# Side-chain requirements for a minibinder against a Bacteroidota polyketide cyclase

The target is a Bacteroidota protein of the polyketide cyclase / dehydrase and lipid transport family.

Target sequence: MENENNVVFTKIEIQATPEQVWNVLTDWNMLKEWSSSFIGISVSKPVKGEKFVSYFKNPLSSGNIALEHICTEYEEGVKFGWSGDIIGKIKDHHVYSLEPTPSGTTLFKQEDGLHGPHSKFFNFLAEHKMTAMYKRFNKELKIRVESIYLKY

Starting binder: SEEAQREAAERFLEKVEERHPDVDLDSNFPALLAEALGGGSVLSVDDSPPFRRVVEDIRDLLEEALEEID

Folding the sequences together gives this model.
């Protein structure tokens, strides 16, 4: 299951070490300071197999949208993944991962997809609407991390 | 039938964008879709009238699109 049938793949190189990127990514209380979409979670640290809530900006108001997930992966400095139900039979599996590059920088990757009945319909929607959102998040993360660790 | 699903998804997106051109779907589409479908993941903390209208329209248009496939 991990990565099986996922269709959204994004990546960006961040001029910082995986530990530095991870520290910014997982500073949940500060997410809303730099992210226009994902702005926090309900726990201080996700635990594989346990439920948590994620918060996203509501595009139509000053409020938030809250989504319940189950943590599927949580490996410090390496990856954080989760799954949730979309319509009871369709589930997503979203993963953030950090890969060190030969130069000591980080390749930040996201992957996602929808699994279940009518998956081709839903994954077409995902490819067109989720990829753009994830690329925006990637750029925002890069800017935040580099503003902290690159002085120039 | 993969083509039929893709075409139905394209029509669905066109209808949503025509109905709600001011909504930035690129920012929050997965969350809006999850809210519209009422899945187990959604624990909405904001139910403003403009948001609720978008969610209801997405739900209706989604049902139409899925009927086209099945």
């Amino acid at each position: 299951m991990e990565n099986e049938n996922n269709v959204v793949f994004t990546k960006i190189e961040i001029q910082a070490t995986p530990e530095q990127v991870w520290n910014v990514l997982t500073d949940w209380n500060m997410l809303k300071e730099w992210s226009s979409s994902f702005i926090g979670i309900s726990v201080s640290k996700p635990v594989k197999g346990e439920k948590f809530v994620s918060y996203f900006k509501n595009p139509l108001s000053s409020g938030n949208i809250a989504l319940e997930h189950i943590c599927t992966e949580y490996e410090e400095g390496v990856k954080f993944g989760w799954s949730g139900d979309i319509i009871g039979k369709i589930k997503d599996h979203h993963v953030y991962s950090l890969e060190p590059t030969p130069s000591g920088t980080t390749l930040f990757k996201q992957e996602d997809g929808l699994h279940g009945p009518h998956s081709k319909f839903f994954n077409f929607l995902a490819e067109h609407k989720m990829t753009a959102m994830y690329k925006r998040f990637n750029k925002e993360l890069k800017i935040r991390v580099e503003s902290i660790y690159l002085k120039y | 039938s993969e083509e039929a699903q893709r075409e139905a998804a394209e029509r669905f997106l066109e209808k949503v964008e025509e109905r709600h051109p001011d909504v930035d779907l690129d920012s929050n589409f997965p969350a809006l879709l999850a809210e519209a479908l009422g899945g187990g993941s959604v624990l909405s903390v904001d139910d403003s009238p403009p948001f609720r209208r978008v969610v209801e329209d997405i739900r209706d248009l989604l049902e139409e699109a899925l009927e086209e496939i099945d």

All structures and binding outcomes described here are computational predictions, and none has been measured.

## The loops, the short strand and the outer helices

After L25V, V45L and L66S are introduced together, the predicted affinity is far lower than that of the starting design, which remains the parent, or best design so far. In the parent, Leu25 rests against target Lys129, Val45 only grazes the target, and Leu66 in the third helix packs against target His118, Phe121 and Phe122. A small polar serine would plausibly suit that aromatic patch poorly, but the mutant yields no reliable pose and the three mutations cannot be separated.

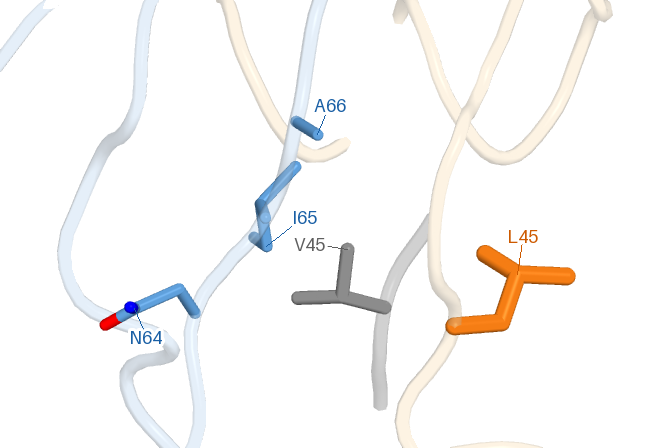
V45L near target Asn64, Ile65 and Ala66, with the mutant overlaid on the parent's pose; in close-ups the old side chain is gray, the new one orange and target residues blue. Only one of the repeated predictions is pictured each time, with dashes for its possible hydrogen bonds; the text goes by what most predictions agree on, which may be fewer bonds.

According to the prediction, the S27Q mutant binds about as well as the parent and is not retained. Ser27, in a binder loop, hydrogen-bonds to target Arg136, whereas the longer glutamine bonds to the backbone of target Ser36 and lies against Pro59. One polar contact appears to substitute for another.

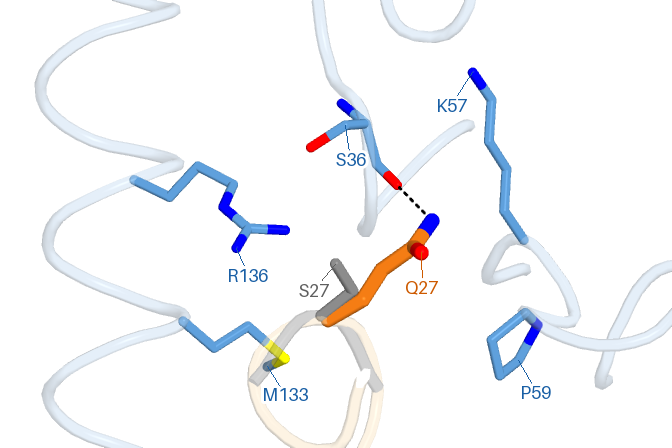
S27Q with target Ser36, Lys57, Pro59, Met133 and Arg136.

The modelled affinity conferred by V45K roughly equals that of the parent, which stands. Val45, on the binder's short strand, merely brushes target Asn64 and Ile65, and lysine finds no lasting partner. The bond from binder Ser27 to target Arg136 also disappears, at no evident cost.

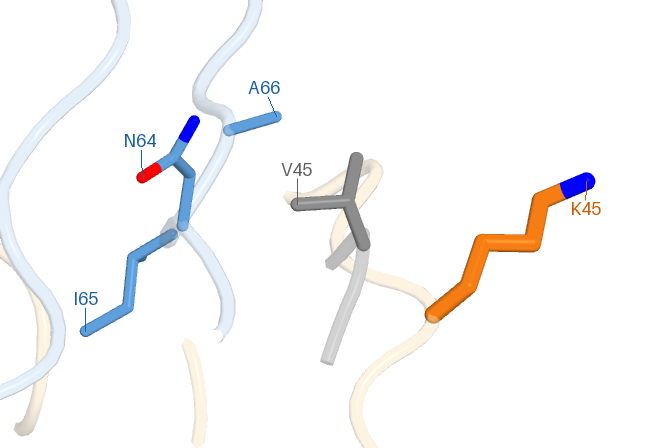
V45K beside target Asn64, Ile65 and Ala66.

The next mutation is E10L, in the first helix. Predicted binding is essentially unaffected, and Glu10 stays. Glutamate and leucine both lie against target Phe124, which suggests that the aliphatic part of either side chain serves this ring adequately.

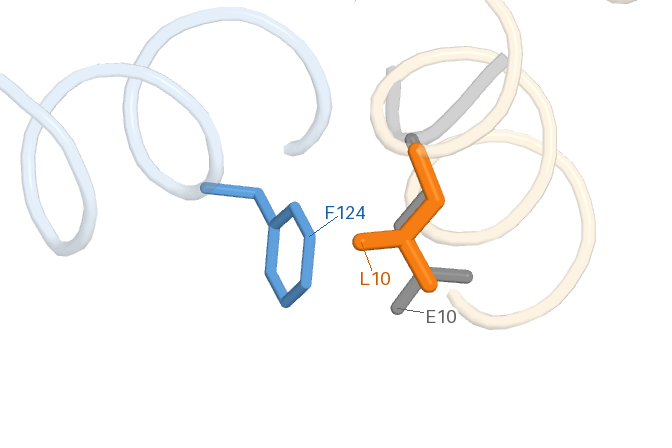
E10L against target Phe124.

With V45T, the binder is expected to grip the target about the same, and the parent is again kept. Threonine resembles valine in shape but loses its faint contact with target Asn64 and Ile65. As with lysine, the side chain here seems to contribute little.

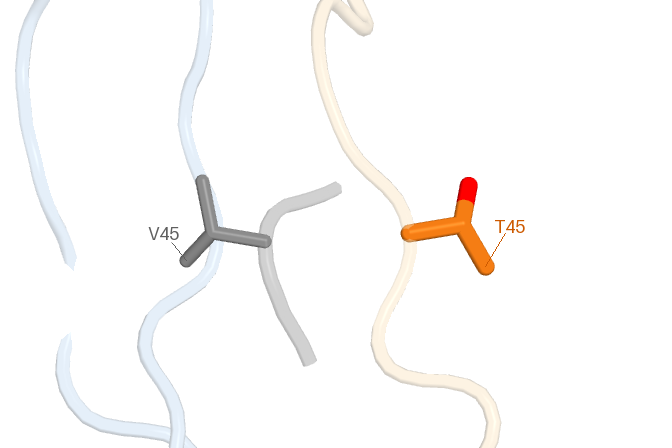
V45T, with the parent overlaid on the mutant's pose and no target residue near enough to draw.

After N28I, S41A and I69V, the computed affinity is about the same, and none is adopted. Ile28 exchanges the asparagine's hydrogen bond to the backbone of target Lys57 for broader packing on Asn58, Pro59 and Ile65. Ala41 loses the serine's side-chain bonds but keeps its main-chain pairing with target Glu68 and Asp85. Val69 withdraws from target Phe121 and scarcely reaches His118. Gains and losses may cancel, or each may be small.

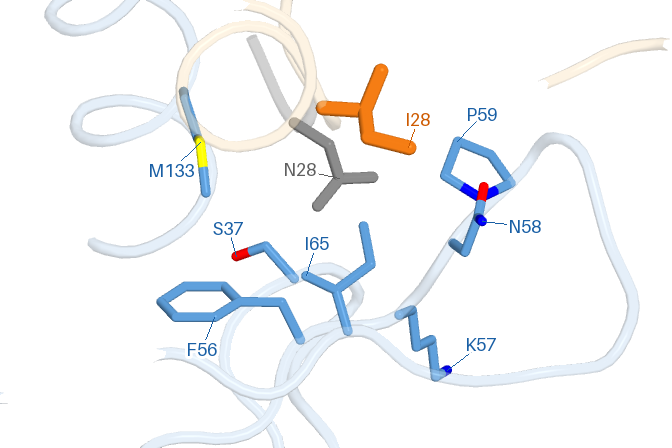
N28I among target Ser37, Phe56, Lys57, Asn58, Pro59, Ile65 and Met133.

## The second helix and its surroundings

According to the prediction, the P30K mutant binds better than the parent and takes its place. Pro30, near the start of the second helix, packs on target Met130 and Met133. Lysine keeps the Met130 contact and extends past Ile86 to the target's sheet, forming salt bridges with Asp92 and Asp112 and hydrogen bonds with His94 and Tyr134. The gain probably reflects this dual fit: the hydrocarbon stem lies along nonpolar residues while the charged tip enters an acidic, polar site that proline cannot reach.

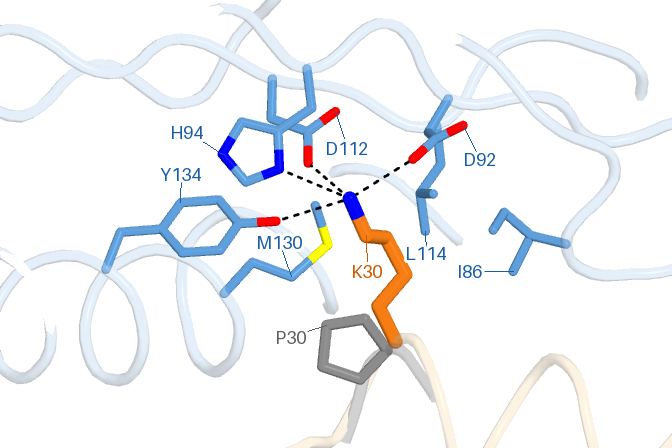
P30K with target Ile86, Asp92, His94, Asp112, Leu114, Met130 and Tyr134.

The predicted affinity conferred by F29Y trails that of the new parent, so Phe29 stays. The binder's phenylalanine packs on target Leu125 and Lys129, and tyrosine adds Ala126 and Met130, while binder Leu13 loses touch with Lys129. The added hydroxyl gains no hydrogen bond, and burying it without a partner may cost more than the extra packing returns.

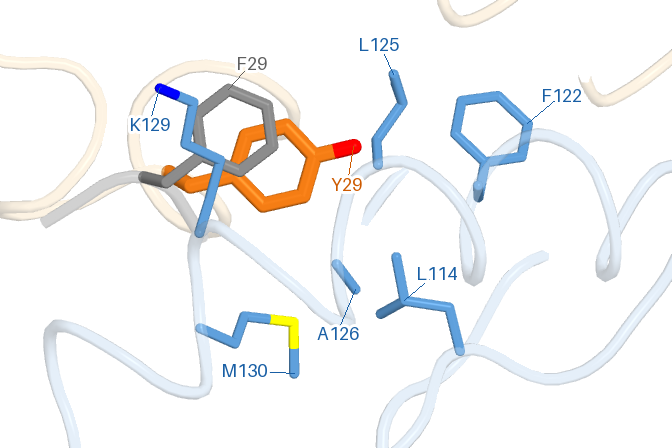
F29Y with target Leu114, Phe122, Leu125, Ala126, Lys129 and Met130.

Here A34K, one helical turn beyond binder Lys30, is examined. Modelled binding is little changed, and the mutation is set aside. Ala34 touches target Ile86; lysine retains this contact, reaches Leu67 and forms a salt bridge with Asp92. Because Lys30 already pairs with that aspartate, a second positive charge may have little to add.

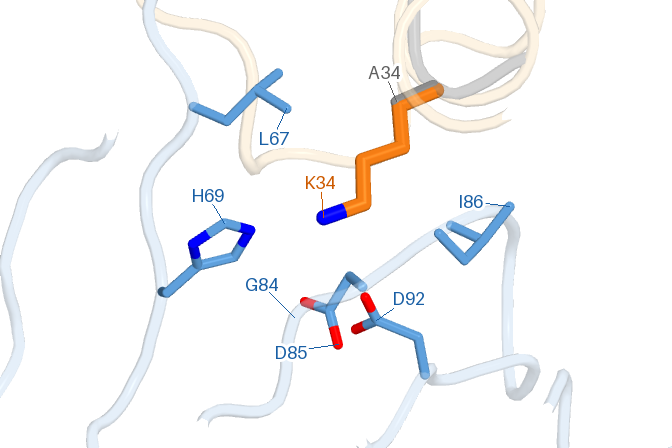
A34K with target Leu67, His69, Gly84, Asp85, Ile86 and Asp92.

With L13Q, D24N and A34V, the binder is predicted to grip the target less well, and the parent stands. Leu13 in the first helix covers target Phe124, Leu125 and Lys129, whereas glutamine offers only a hydrogen bond to Lys129. Asn24 gives up the aspartate's salt bridge with target Arg136, and Val34 touches Ile86 as alanine does. Binder Phe12 also loses target Phe121, and binder Glu17 its salt bridge with Lys129. Poorer hydrophobic packing along the first helix is a plausible cause, although no mutation is isolated.

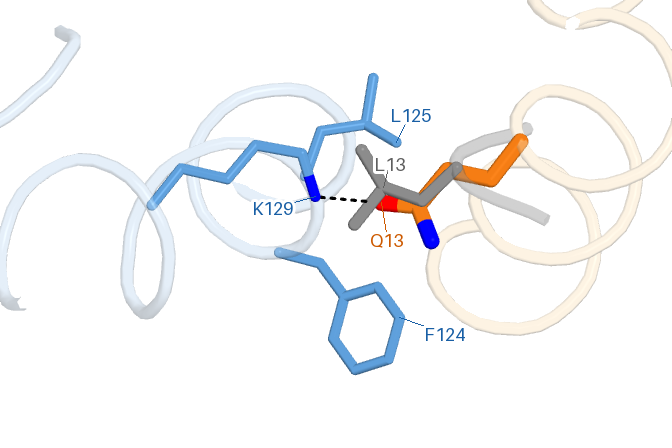
L13Q beside target Phe124, Leu125 and Lys129.

## The outer helices and the edge of the sheet

After I69L, the predicted affinity is higher, and this mutant becomes the parent. Both isomers pack on target His118 and Phe121 from the end of the third helix, so the contacts do not explain the gain. Leucine's greater helix propensity, or a closer fit to the rings, may contribute. The salt bridge from binder Asp24 to target Arg136 is lost, suggesting that it is dispensable.

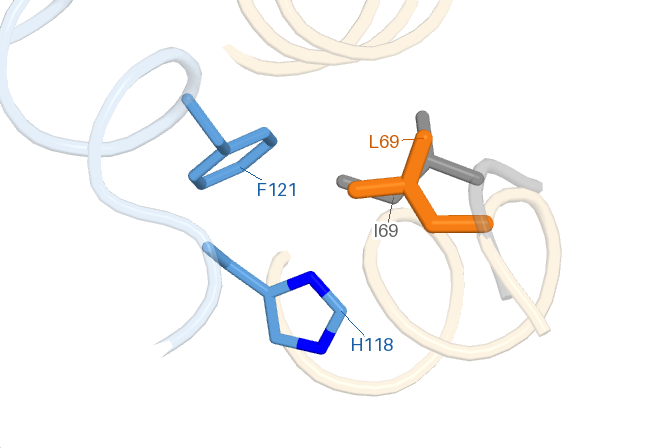
I69L against target His118 and Phe121.

According to the prediction, the mutant combining F12I, F29L and A65P binds far worse than the parent and is discarded. In the parent, Phe12 contacts target Phe121 and Leu125, Phe29 contacts Leu125 and Lys129, and Ala65 sits against Phe121. The mutations remove two aromatic rings from this surface and place a proline, which lacks a backbone hydrogen-bond donor, within the third helix. Any of these could be damaging, and no dependable pose emerges to distinguish them.

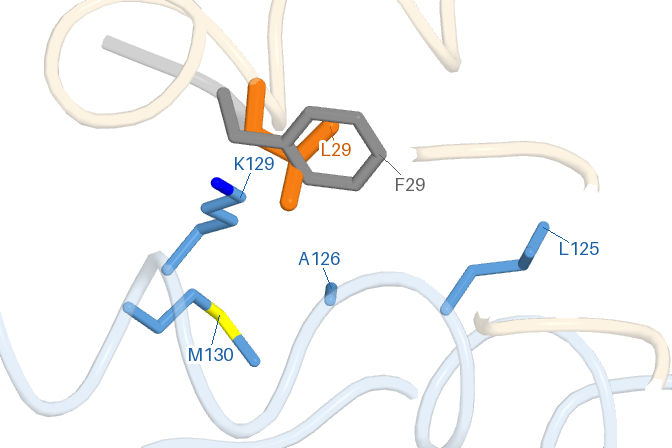
F29L near target Leu125, Ala126, Lys129 and Met130.

The computed affinity conferred by L43F falls below that of the parent, which keeps Leu43. On the binder's strand, leucine pairs its backbone with target Ala66 and packs on both Ala66 and Val53. Phenylalanine preserves the Ala66 contacts but loses Val53, suggesting that a flat, rigid ring fits this spot less well than a branched aliphatic group.

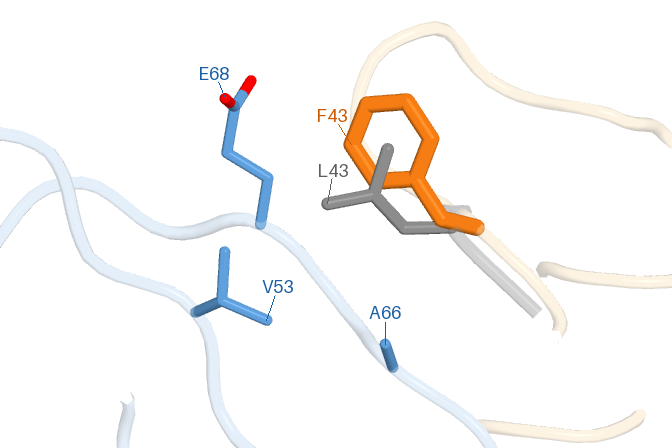
L43F with target Val53, Ala66 and Glu68.

The next mutant carries E10D, F12N and F51Y. Predicted binding is greatly diminished, and the parent is retained. The shorter Asp10 no longer holds target Phe124, and Asn12 keeps Leu125 but loses Phe121. In the third helix, Tyr51 still meets target Asn58 and Leu60 but, unlike phenylalanine, misses Ile65. Binder Glu2 and Gln5 also shift toward target Phe124, as though the first helix had slipped. Each mutation sheds a nonpolar contact, so all may share in the loss.

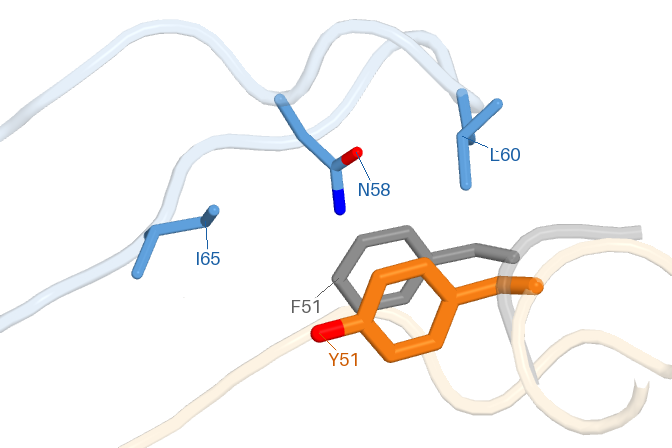
F51Y with target Asn58, Leu60 and Ile65.

## The central contacts and their flanking regions

With L33Y, the binder is expected to grip the target far worse, and Leu33 stays. From the second helix, this leucine packs on target Ile86 and Phe122, whereas tyrosine only skims Ile86, Ile87 and Leu125. A larger residue making poorer contact suggests that the bulky, polar-tipped ring cannot be accommodated in this hydrophobic space.

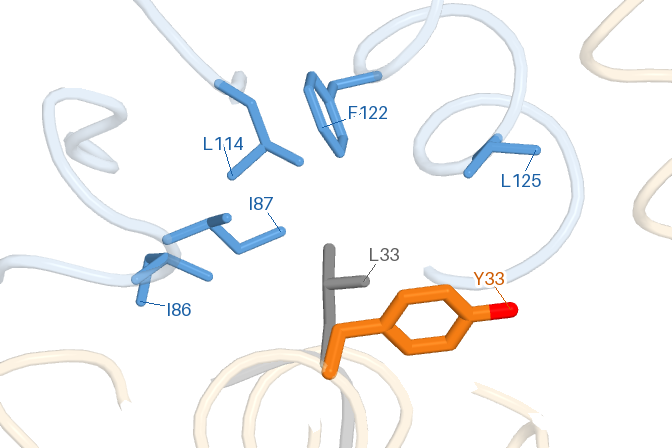
L33Y among target Ile86, Ile87, Leu114, Phe122 and Leu125.

After E10K, D26V and V42S, the modelled affinity is lower, and none is carried forward. Lys10 lies on target Phe124 as glutamate does. In the loop before the second helix, Val26 adds packing on target Met133 and Arg136 but forfeits the aspartate's salt bridge with Lys129. Ser42 barely reaches target Leu67, on which valine packs. The lost charge pair and the weaker nonpolar contact are both plausible causes. Binder Asp24 regains its salt bridge with target Arg136, evidently without making up the difference.

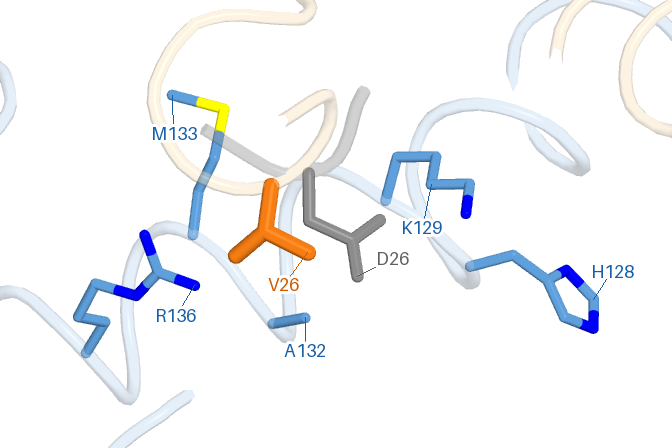
D26V with target His128, Lys129, Ala132, Met133 and Arg136.

According to the prediction, the mutant bearing Q5S, S41G and P50E binds better than the parent and replaces it. Ser5 still packs on target Lys120 and Phe121, without the glutamine's hydrogen bonds to their backbone or its contact with His118. Gly41 keeps the main-chain bond to target Glu68 but releases Asp85, and Glu50, like proline, hardly touches target Leu60. The new contacts arise elsewhere: binder Ser44 pairs with the backbone of target Ala66, Val45 packs on Ile65, and Leu37 meets Phe122, while Leu33 loses its packing. Glycine's flexibility may let the strand settle against the target's sheet, but no single mutation can be credited.

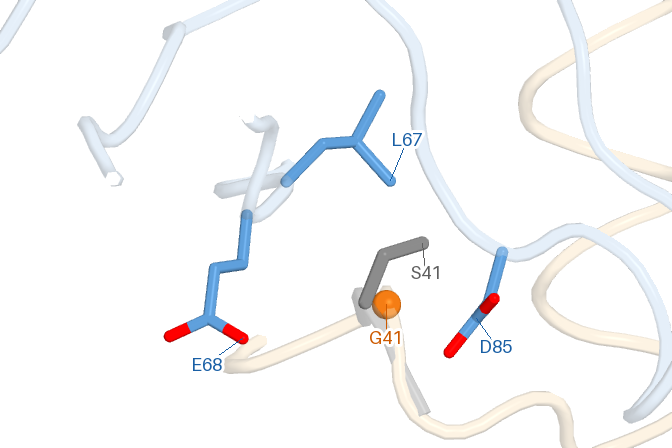
S41G beside target Leu67, Glu68 and Asp85.

## What the target asks of a binder

The best design overall carries Q5S, P30K, S41G, P50E and I69L. It is predicted to bind far better than the starting design, with a confidently modelled interface.

Final binder: SEEASREAAERFLEKVEERHPDVDLDSNFKALLAEALGGGGVLSVDDSPEFRRVVEDIRDLLEEALEELD

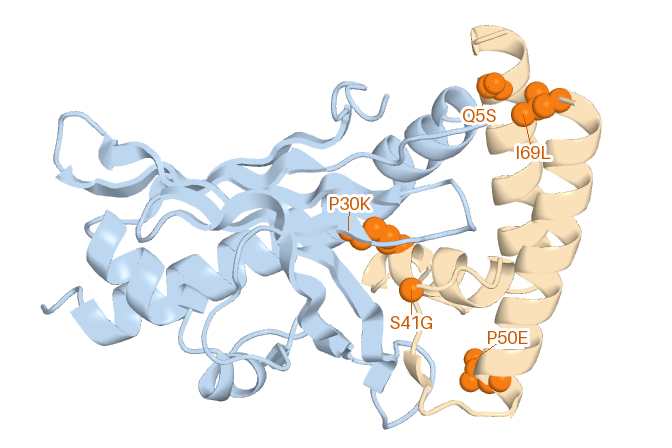
The final complex, with the target in pale blue, the binder in pale orange and side chains that differ from the start as orange spheres.

The predictions favor nonpolar cover over the target's helical surface at Phe121, Phe122, Phe124 and Leu125. The binder supplies this through Ala9, Phe12, Leu13, Phe29, Leu37, Ala65 and Leu66, although the evidence for most is structural or comes from combined mutations. Single mutations support phenylalanine over tyrosine at 29, leucine over tyrosine at 33, and leucine over isoleucine at 69.

They also favor a long, positively charged side chain at binder position 30, where lysine reaches target Asp92 and Asp112. Less certainly, they support an aspartate at 26 facing target Lys129. Along the target's sheet, the preferred arrangement is backbone pairing with Ala66 and Glu68, with binder Leu43 on target Val53, Val42 on Leu67 and Phe51 on Leu60 and Ile65. Binder positions 10, 27, 34 and 45 tolerate the single substitutions tried, and polar contacts with target Arg136 appear optional.

The changes to avoid, on these predictions, are bulkier aromatic side chains at binder positions 29, 33 and 43 and, more tentatively, polar replacements at 12, 13 and 66 or proline at 65.